Interviewer: The target is a PAAR domain-containing protein from Enterobacteriaceae, with this sequence: MMRKILCAGDVPKTGGQVLPPSAATCLIGNRQAALIGGQAFCAACGQTGIIIKAGGPYRPRYPGGEGALEFDVLQCGCQPLPKLLVVTHNQAKVEDQNQGITD

The starting nanobody is: QVQLVESGGGLVQAGGSLRLSCAASGRTSSIVRIGWFRQAPGKERDIVAAIFLKYETTYYADSVKGRFTISRDNAKNTVYLQMNSLKPEDTAVYYCNAELFNEETMRMSRSWGQGTQVTVSS

Predicted starting complex, target first:
């Protein structure tokens, strides 16, 4: 599935914001790409949580680690855990599945 | 450990202003976010505003956008909430909250102040 790259300033479904990563990534426009293991604030429960993978396993790689994608989830105080939504751009996408399976 | 002391609450007429202060002490180097929450009688505690210290990124609840401003002083151990155009609906106990990140365990912890009462009369 083609999924948008998650960046700082993107939002959990429950409100809040994805925070700038603590380690080196890249810029999508003027926003830093987010990391798996990075942080986001959930406005619904008022907690800052950790971004964890959901869906397909493949991620872009940055010097700081694996990049997060839209619809990854935020480990915070909410149940169910909220999905993260890309709102800062509409351009950078990657495939989250193994490219070699059908080729 | 981090201790948080709120001050600046009180009684004010609708349309008035107050400035709340949150002074942090103790192991403040681990703080990643300071925020203000409020709790009205019979209601859950809700986020009002937050400041994330690395880049001073801010968050505001929709009900307070344009009226409230969160800021940090140059010493960076005190966070303020400037509350303008106050309404009776803003009446609540306001709590300061800090989130701390332990890089070794990858875990967040939280510390709360004791709260300060804000009462807005019509």
């Amino acid at each position: 599935m083609m999924r948008k790259i998650l960046c700082a300033g993107d939002v959990p479904k429950t409100g809040g914001q994805v925070l700038p990563p603590s380690a080196a990534t890249c810029l999508i426009g003027n926003r830093q790409a987010a990391l798996i293991g990075g942080q986001a604030f959930c406005a619904a429960c008022g907690q800052t949580g950790i971004i964890i993978k959901a869906g397909g396993p493949y991620r872009p790689r940055y010097p700081g680690g694996e990049g997060a994608l839209e619809f990854d989830v935020l480990q915070c105080g909410c149940q169910p855990l909220p999905k993260l939504l890309v709102v800062t751009h509409n351009q950078a996408k990657v495939e989250d599945q193994n490219q070699g399976i059908t080729d | 450990q981090v201790q948080l002391v709120e001050s600046g609450g009180g009684l004010v007429q609708a349309g008035g202003s107050l400035r709340l202060s949150c002074a942090a002490s103790g192991r403040t180097s681990s703080i990643v976010r300071i925020g203000w929450f409020r709790q009205a009688p019979g209601k859950e505690r809700d986020i009002v505003a937050a400041i994330f210290l690395k880049y001073e990124t801010t968050y505001y609840a929709d009900s307070v956008k344009g009226r409230f401003t969160i800021s940090r002083d140059n010493a960076k151990n005190t966070v303020y909430l400037q509350m303008n155009s106050l309404k009776p609906e803003d009446t609540a106990v306001y709590y300061c909250n800090a989130e701390l990140f332990n890089e070794e365990t990858m875990r967040m912890s939280r510390s709360w102040g004791q709260g300060t009462q804000v009462t807005v009369s019509s």

Designer: Every structure and every effect on binding here is a model's prediction, with no laboratory measurement behind it.

Interviewer: Numbering sequentially along each chain, the first variant makes R33N and Y59V in the binder. What happens?

Designer: R33, in CDR1, hydrogen-bonds to the backbone of target G46, and Y59, in CDR2, lies against target G16, F41 and A43. The variant is far inferior by the score, so the starting design remains the reference. No reliable binding arrangement emerges, which leaves the new contacts unknown. Valine may be too short to cover the surface under the tyrosine ring, but the effects of the two substitutions can't be separated.

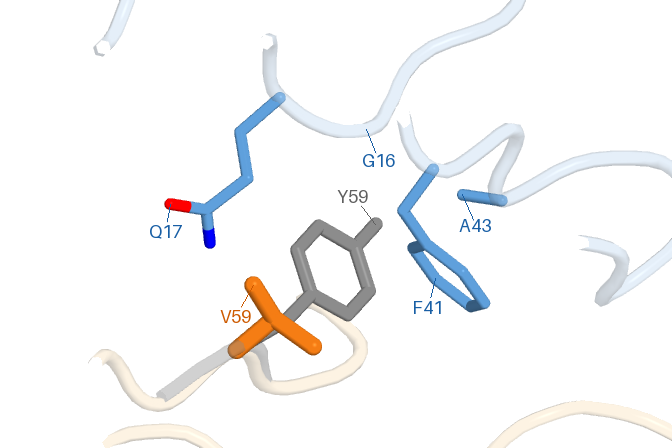
Y59V is overlaid on the reference pose near target G16, Q17, F41 and A43, with the old side chain gray, the new one orange and target residues blue. Here and below, any dashes link polar atoms that lie close in one sampled model; the text goes by what most predictions agree on, which may be fewer bonds.

Interviewer: What about T57I, in CDR2?

Designer: T57 only grazes target Q17. The substitution is predicted to stabilize the complex, and this variant becomes the reference. I57 rests against target P20, while binder F52 gains a contact with target T48 and binder Y59 loses its contact with target G16. A proline ring offers a nonpolar surface, which probably suits isoleucine better than the smaller, more polar threonine.

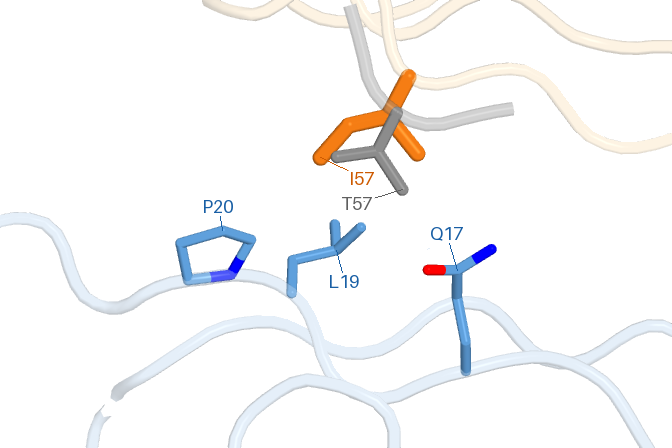
T57I is shown with target Q17, L19 and P20.

Interviewer: With I57 in place, how do Y59K and R110L fare together?

Designer: Y59 contacts target F41 and A43. R110, in CDR3, lies along target Q47 and hydrogen-bonds to the backbone of target T48. The pair is predicted to destabilize the complex severely, and the binder can't be placed with confidence. Lysine brings a charge to a nonpolar patch, and leucine's side chain can't donate a hydrogen bond, so either could be responsible.

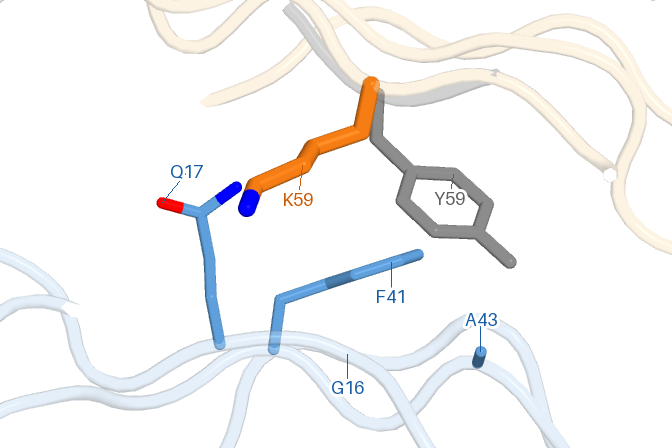
Y59K is overlaid on the reference pose beside target G16, Q17, F41 and A43.

Interviewer: And F52K on its own?

Designer: F52, in CDR2, sits against target L19, F41 and T48. By the score, lysine is far inferior, and the prediction settles on no dependable complex. Target L19 and F41 are hydrophobic, so a flexible, charged side chain is probably a poor replacement for the ring that covers them.

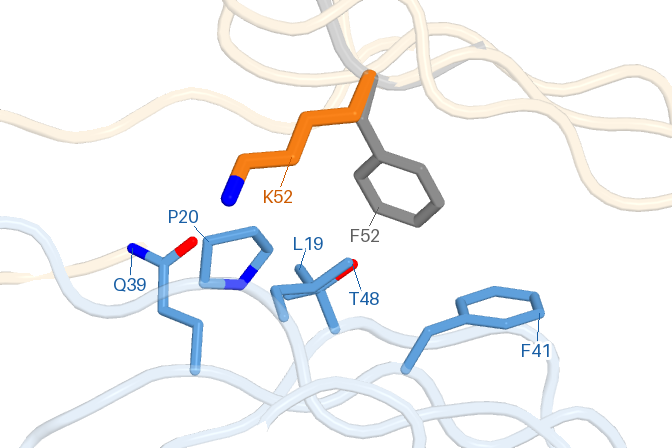
F52K is superimposed on the reference pose with target L19, P20, Q39, F41 and T48.

Interviewer: Suppose the binder takes I57V with Y59R.

Designer: I57 touches target P20, and Y59 covers target F41 and A43. A large destabilization is predicted, with no trustworthy placement of the binder. Valine shortens the reach toward the proline, and arginine replaces an aromatic ring with a charged group. Repeated losses when Y59 changes suggest that its ring matters, though each comes with a second substitution.

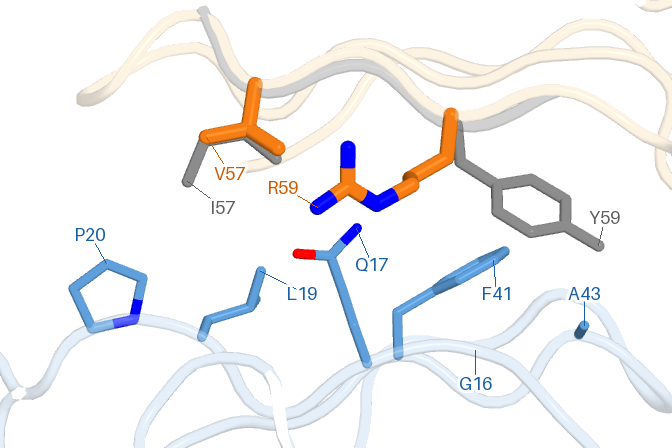
Y59R and I57V are overlaid on the reference pose with target G16, Q17, L19, P20, F41 and A43.

Interviewer: In CDR3, what do F101P and R110Y do?

Designer: F101 leans on target I50, while R110 meets target Q47 and bonds to the T48 backbone. This variant is far inferior to the reference by the score, and its contacts are too uncertain to read. Proline removes an aromatic ring and restricts the loop's backbone, and tyrosine may not reproduce arginine's hydrogen bond. Either change, or both, could account for the loss.

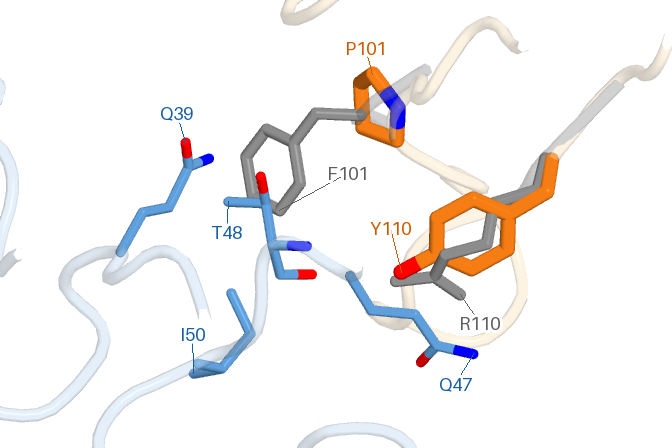
R110Y and F101P are laid onto the reference pose near target Q39, Q47, T48 and I50.

Interviewer: How about F52I together with F101L?

Designer: F52 contacts target L19, F41 and T48, and F101 contacts target I50. Replacing both is predicted to destabilize the complex greatly, leaving no convincing pose. The new residues are still hydrophobic, so I infer that size or shape matters at one of these positions at least.

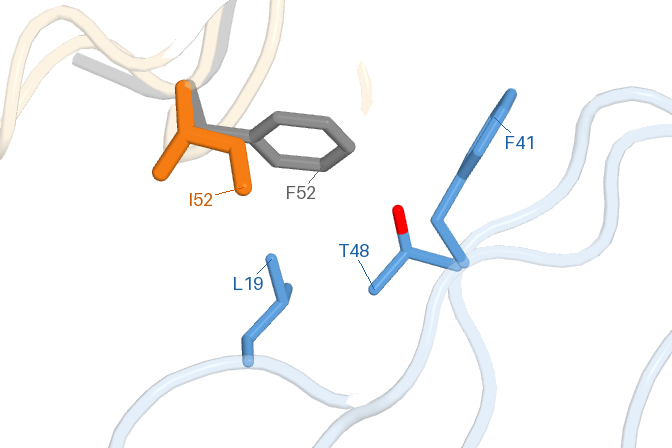
F52I is overlaid on the reference pose with target L19, F41 and T48.

Interviewer: What does F52L do alone?

Designer: It replaces the same ring against target L19, F41 and T48, with binder F101 intact. The result is again far inferior by the score, and the binder's position is unresolved. Since neither leucine nor lysine stands in for phenylalanine, this patch seems to favor a broad, flat aromatic surface.

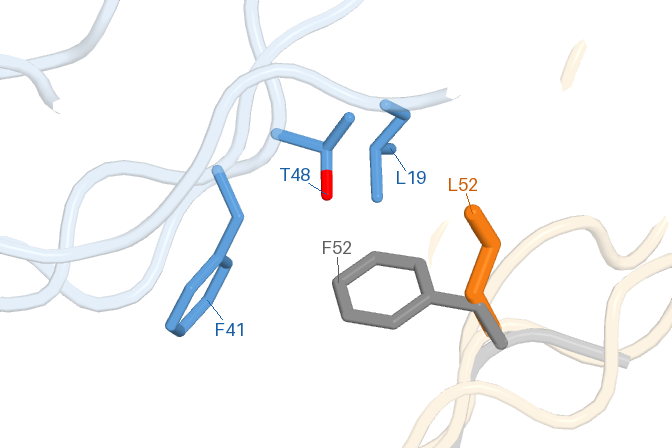
F52L is superimposed on the reference pose beside target L19, F41 and T48.

Interviewer: What is the prediction for E99Y, in CDR3?

Designer: E99 fits against target Q47 and T48, hydrogen-bonding to both the backbone and the side chain of T48. Tyrosine is predicted to destabilize the complex sharply, and no reliable structure results. A carboxylate can accept hydrogen bonds through both oxygens, an arrangement that a bulky ring with a single hydroxyl is unlikely to match.

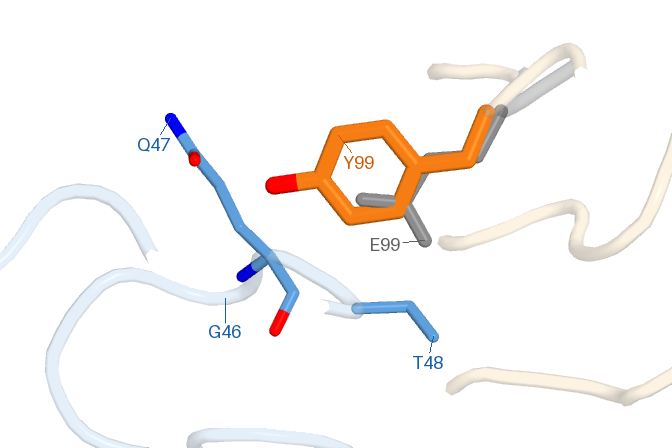
E99Y is overlaid on the reference pose with target G46, Q47 and T48.

Interviewer: Back in CDR1, how does R33S compare?

Designer: R33 makes that hydrogen bond to the backbone of target G46. Serine is superior by the score, so the reference now carries S33 and I57. S33 only brushes target T48, and binder F52 loses its own contact with T48, so the contacts don't explain the gain. Perhaps accommodating a long, charged arginine costs more than its bond returns.

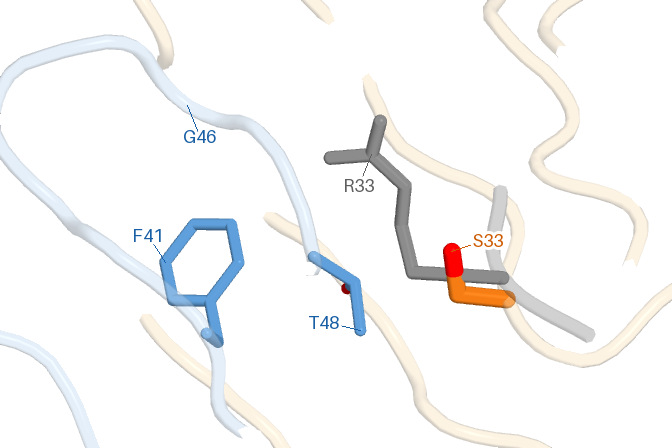
R33S is shown with target F41, G46 and T48.

Interviewer: And if that serine changes again, as S33E?

Designer: S33 has just its light contact with target T48. Glutamate is predicted to destabilize the complex heavily, and the binder finds no clear placement. With serine favored over both arginine and glutamate, the position may prefer a small, uncharged residue.

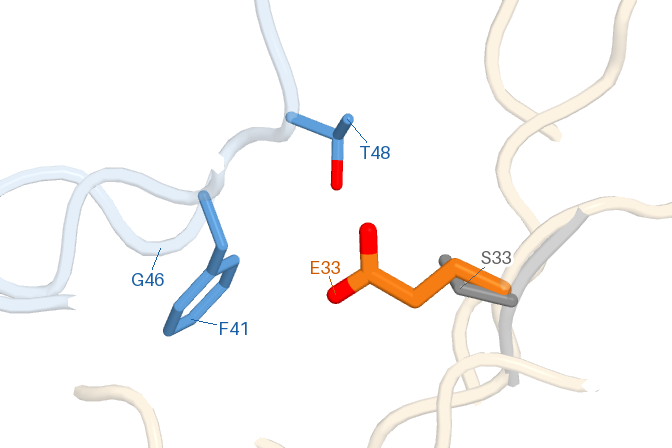
S33E is laid onto the reference pose near target F41, G46 and T48.

Interviewer: What comes of M106L with S109E, both in CDR3?

Designer: M106 skims target G37 and I50, and S109 has no consistent contact with the target. By the score the pair is superior, and both substitutions join the reference. L106 makes only a marginal contact with target I50, and E109 has no steady partner on the target. The contacts offer no explanation. An effect on loop shape or overall charge is possible, but neither substitution can be credited alone.

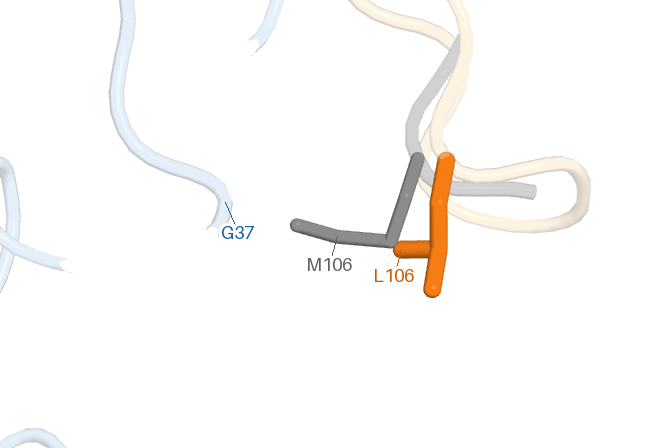
M106L is shown with target G37.

Interviewer: How does E99Y behave in this new reference?

Designer: E99 still lies against target Q47 and T48, with its hydrogen bonds to T48. The variant is far inferior by the score and again lacks a credible pose. Getting the same result in two backgrounds strengthens the inference that glutamate's fit to T48 anchors the interface.

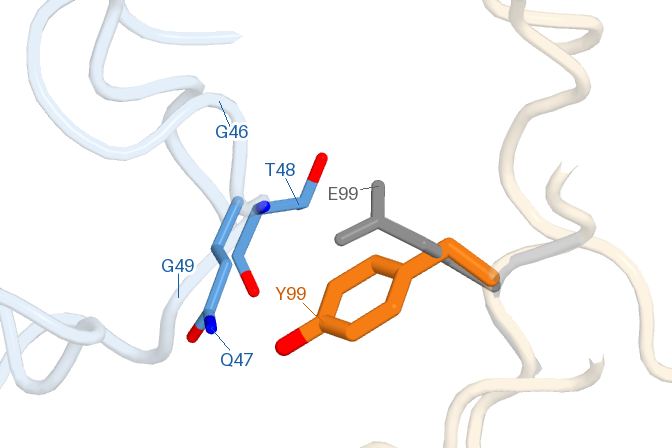
E99Y is overlaid on the reference pose with target G46, Q47, T48 and G49.

Interviewer: What about E56G, in CDR2?

Designer: E56 makes no lasting contact with the target. The variant is about level by the score, so the reference keeps E56. Glycine makes no steady contact either, which suggests that this side chain contributes little to the interface.

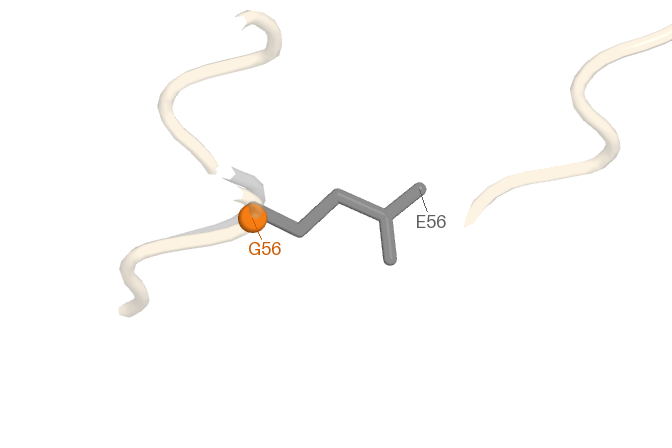
E56G is shown with no target residue near enough to be drawn.

Interviewer: And K54Y, in the same loop?

Designer: K54 lightly touches target P21 and S22. The substitution is predicted to destabilize the complex strongly. The binder still adopts a pose, with Y54 grazing target S22 and binder R110 gaining a hydrogen bond to target Q47. Those small changes don't account for so large a loss. Lysine's charge or flexibility may matter, or the ring may sit poorly in the loop.

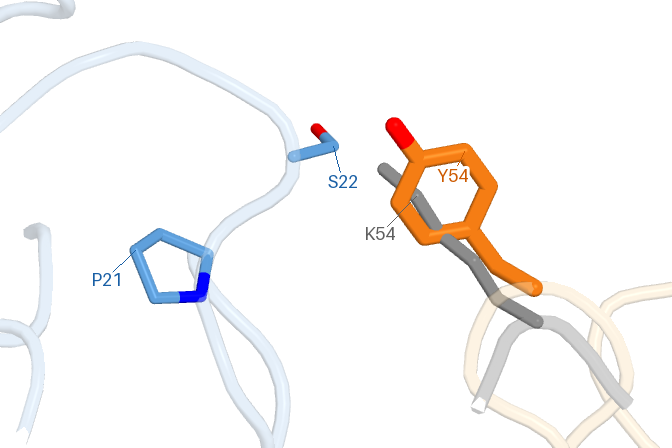
K54Y is shown with target P21 and S22.

Interviewer: How do S33W and Y59P fare as a pair?

Designer: S33 is in faint contact with target T48, and Y59 rests on target F41 and A43. The score puts this variant far inferior to the reference, with no dependable binding geometry. Tryptophan may crowd a position that suits serine, while proline removes the aromatic contact and could distort the backbone. Their shares of the loss are unknown.

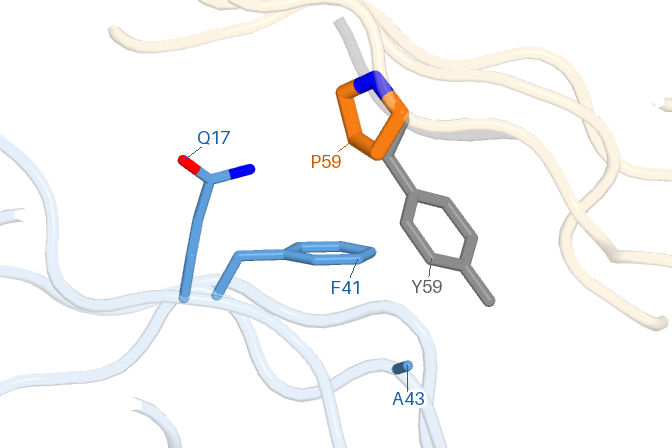
Y59P is overlaid on the reference pose beside target Q17, F41 and A43.

Interviewer: Which design is best overall?

Designer: The one carrying R33S, T57I, M106L and S109E. It is far superior to the start by the score, and its interface is predicted with moderate confidence. Its sequence is: QVQLVESGGGLVQAGGSLRLSCAASGRTSSIVSIGWFRQAPGKERDIVAAIFLKYEITYYADSVKGRFTISRDNAKNTVYLQMNSLKPEDTAVYYCNAELFNEETLRMERSWGQGTQVTVSS

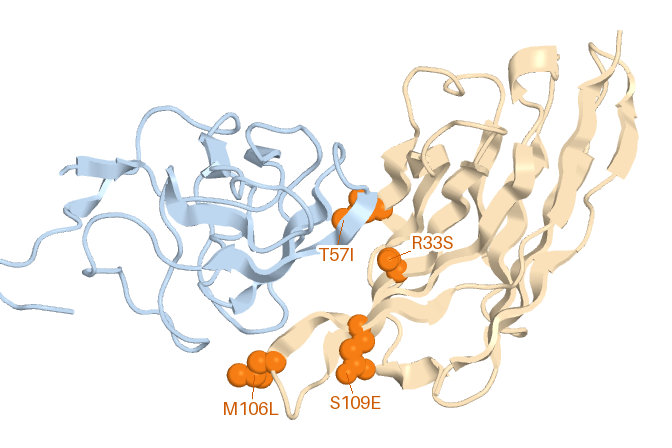
The whole final complex is shown with the target pale blue, the binder pale orange and the side chains that differ from the start as orange spheres.

Interviewer: So what does this target want from a binder?

Designer: The predictions favor aromatic and nonpolar cover from CDR2: F52 on target L19 and F41, Y59 on target F41 and A43, and Y55 and I57 on target P20. Along the target strand containing Q47 and T48, they favor hydrogen-bonding partners from CDR3, namely E99 and R110, with binder F101 on target I50 and binder M108 on target T48 and I50.

The evidence is firmest for phenylalanine at 52 and glutamate at 99, since Y59, F101 and R110 change only in paired substitutions. Binder V32 also meets target Q39, and framework F37 and I47 meet target G46, with I47 reaching target F41 too. Like Y55 and M108, these binder residues are never varied.

Elsewhere on the binder, the predictions favor a small serine at 33, lysine kept at 54, and L106 with E109 as a pair. They weigh against glutamate or arginine at 33, tyrosine at 54 or 99, and giving up the aromatic rings over target F41, even when the replacement at 52 is as hydrophobic as leucine.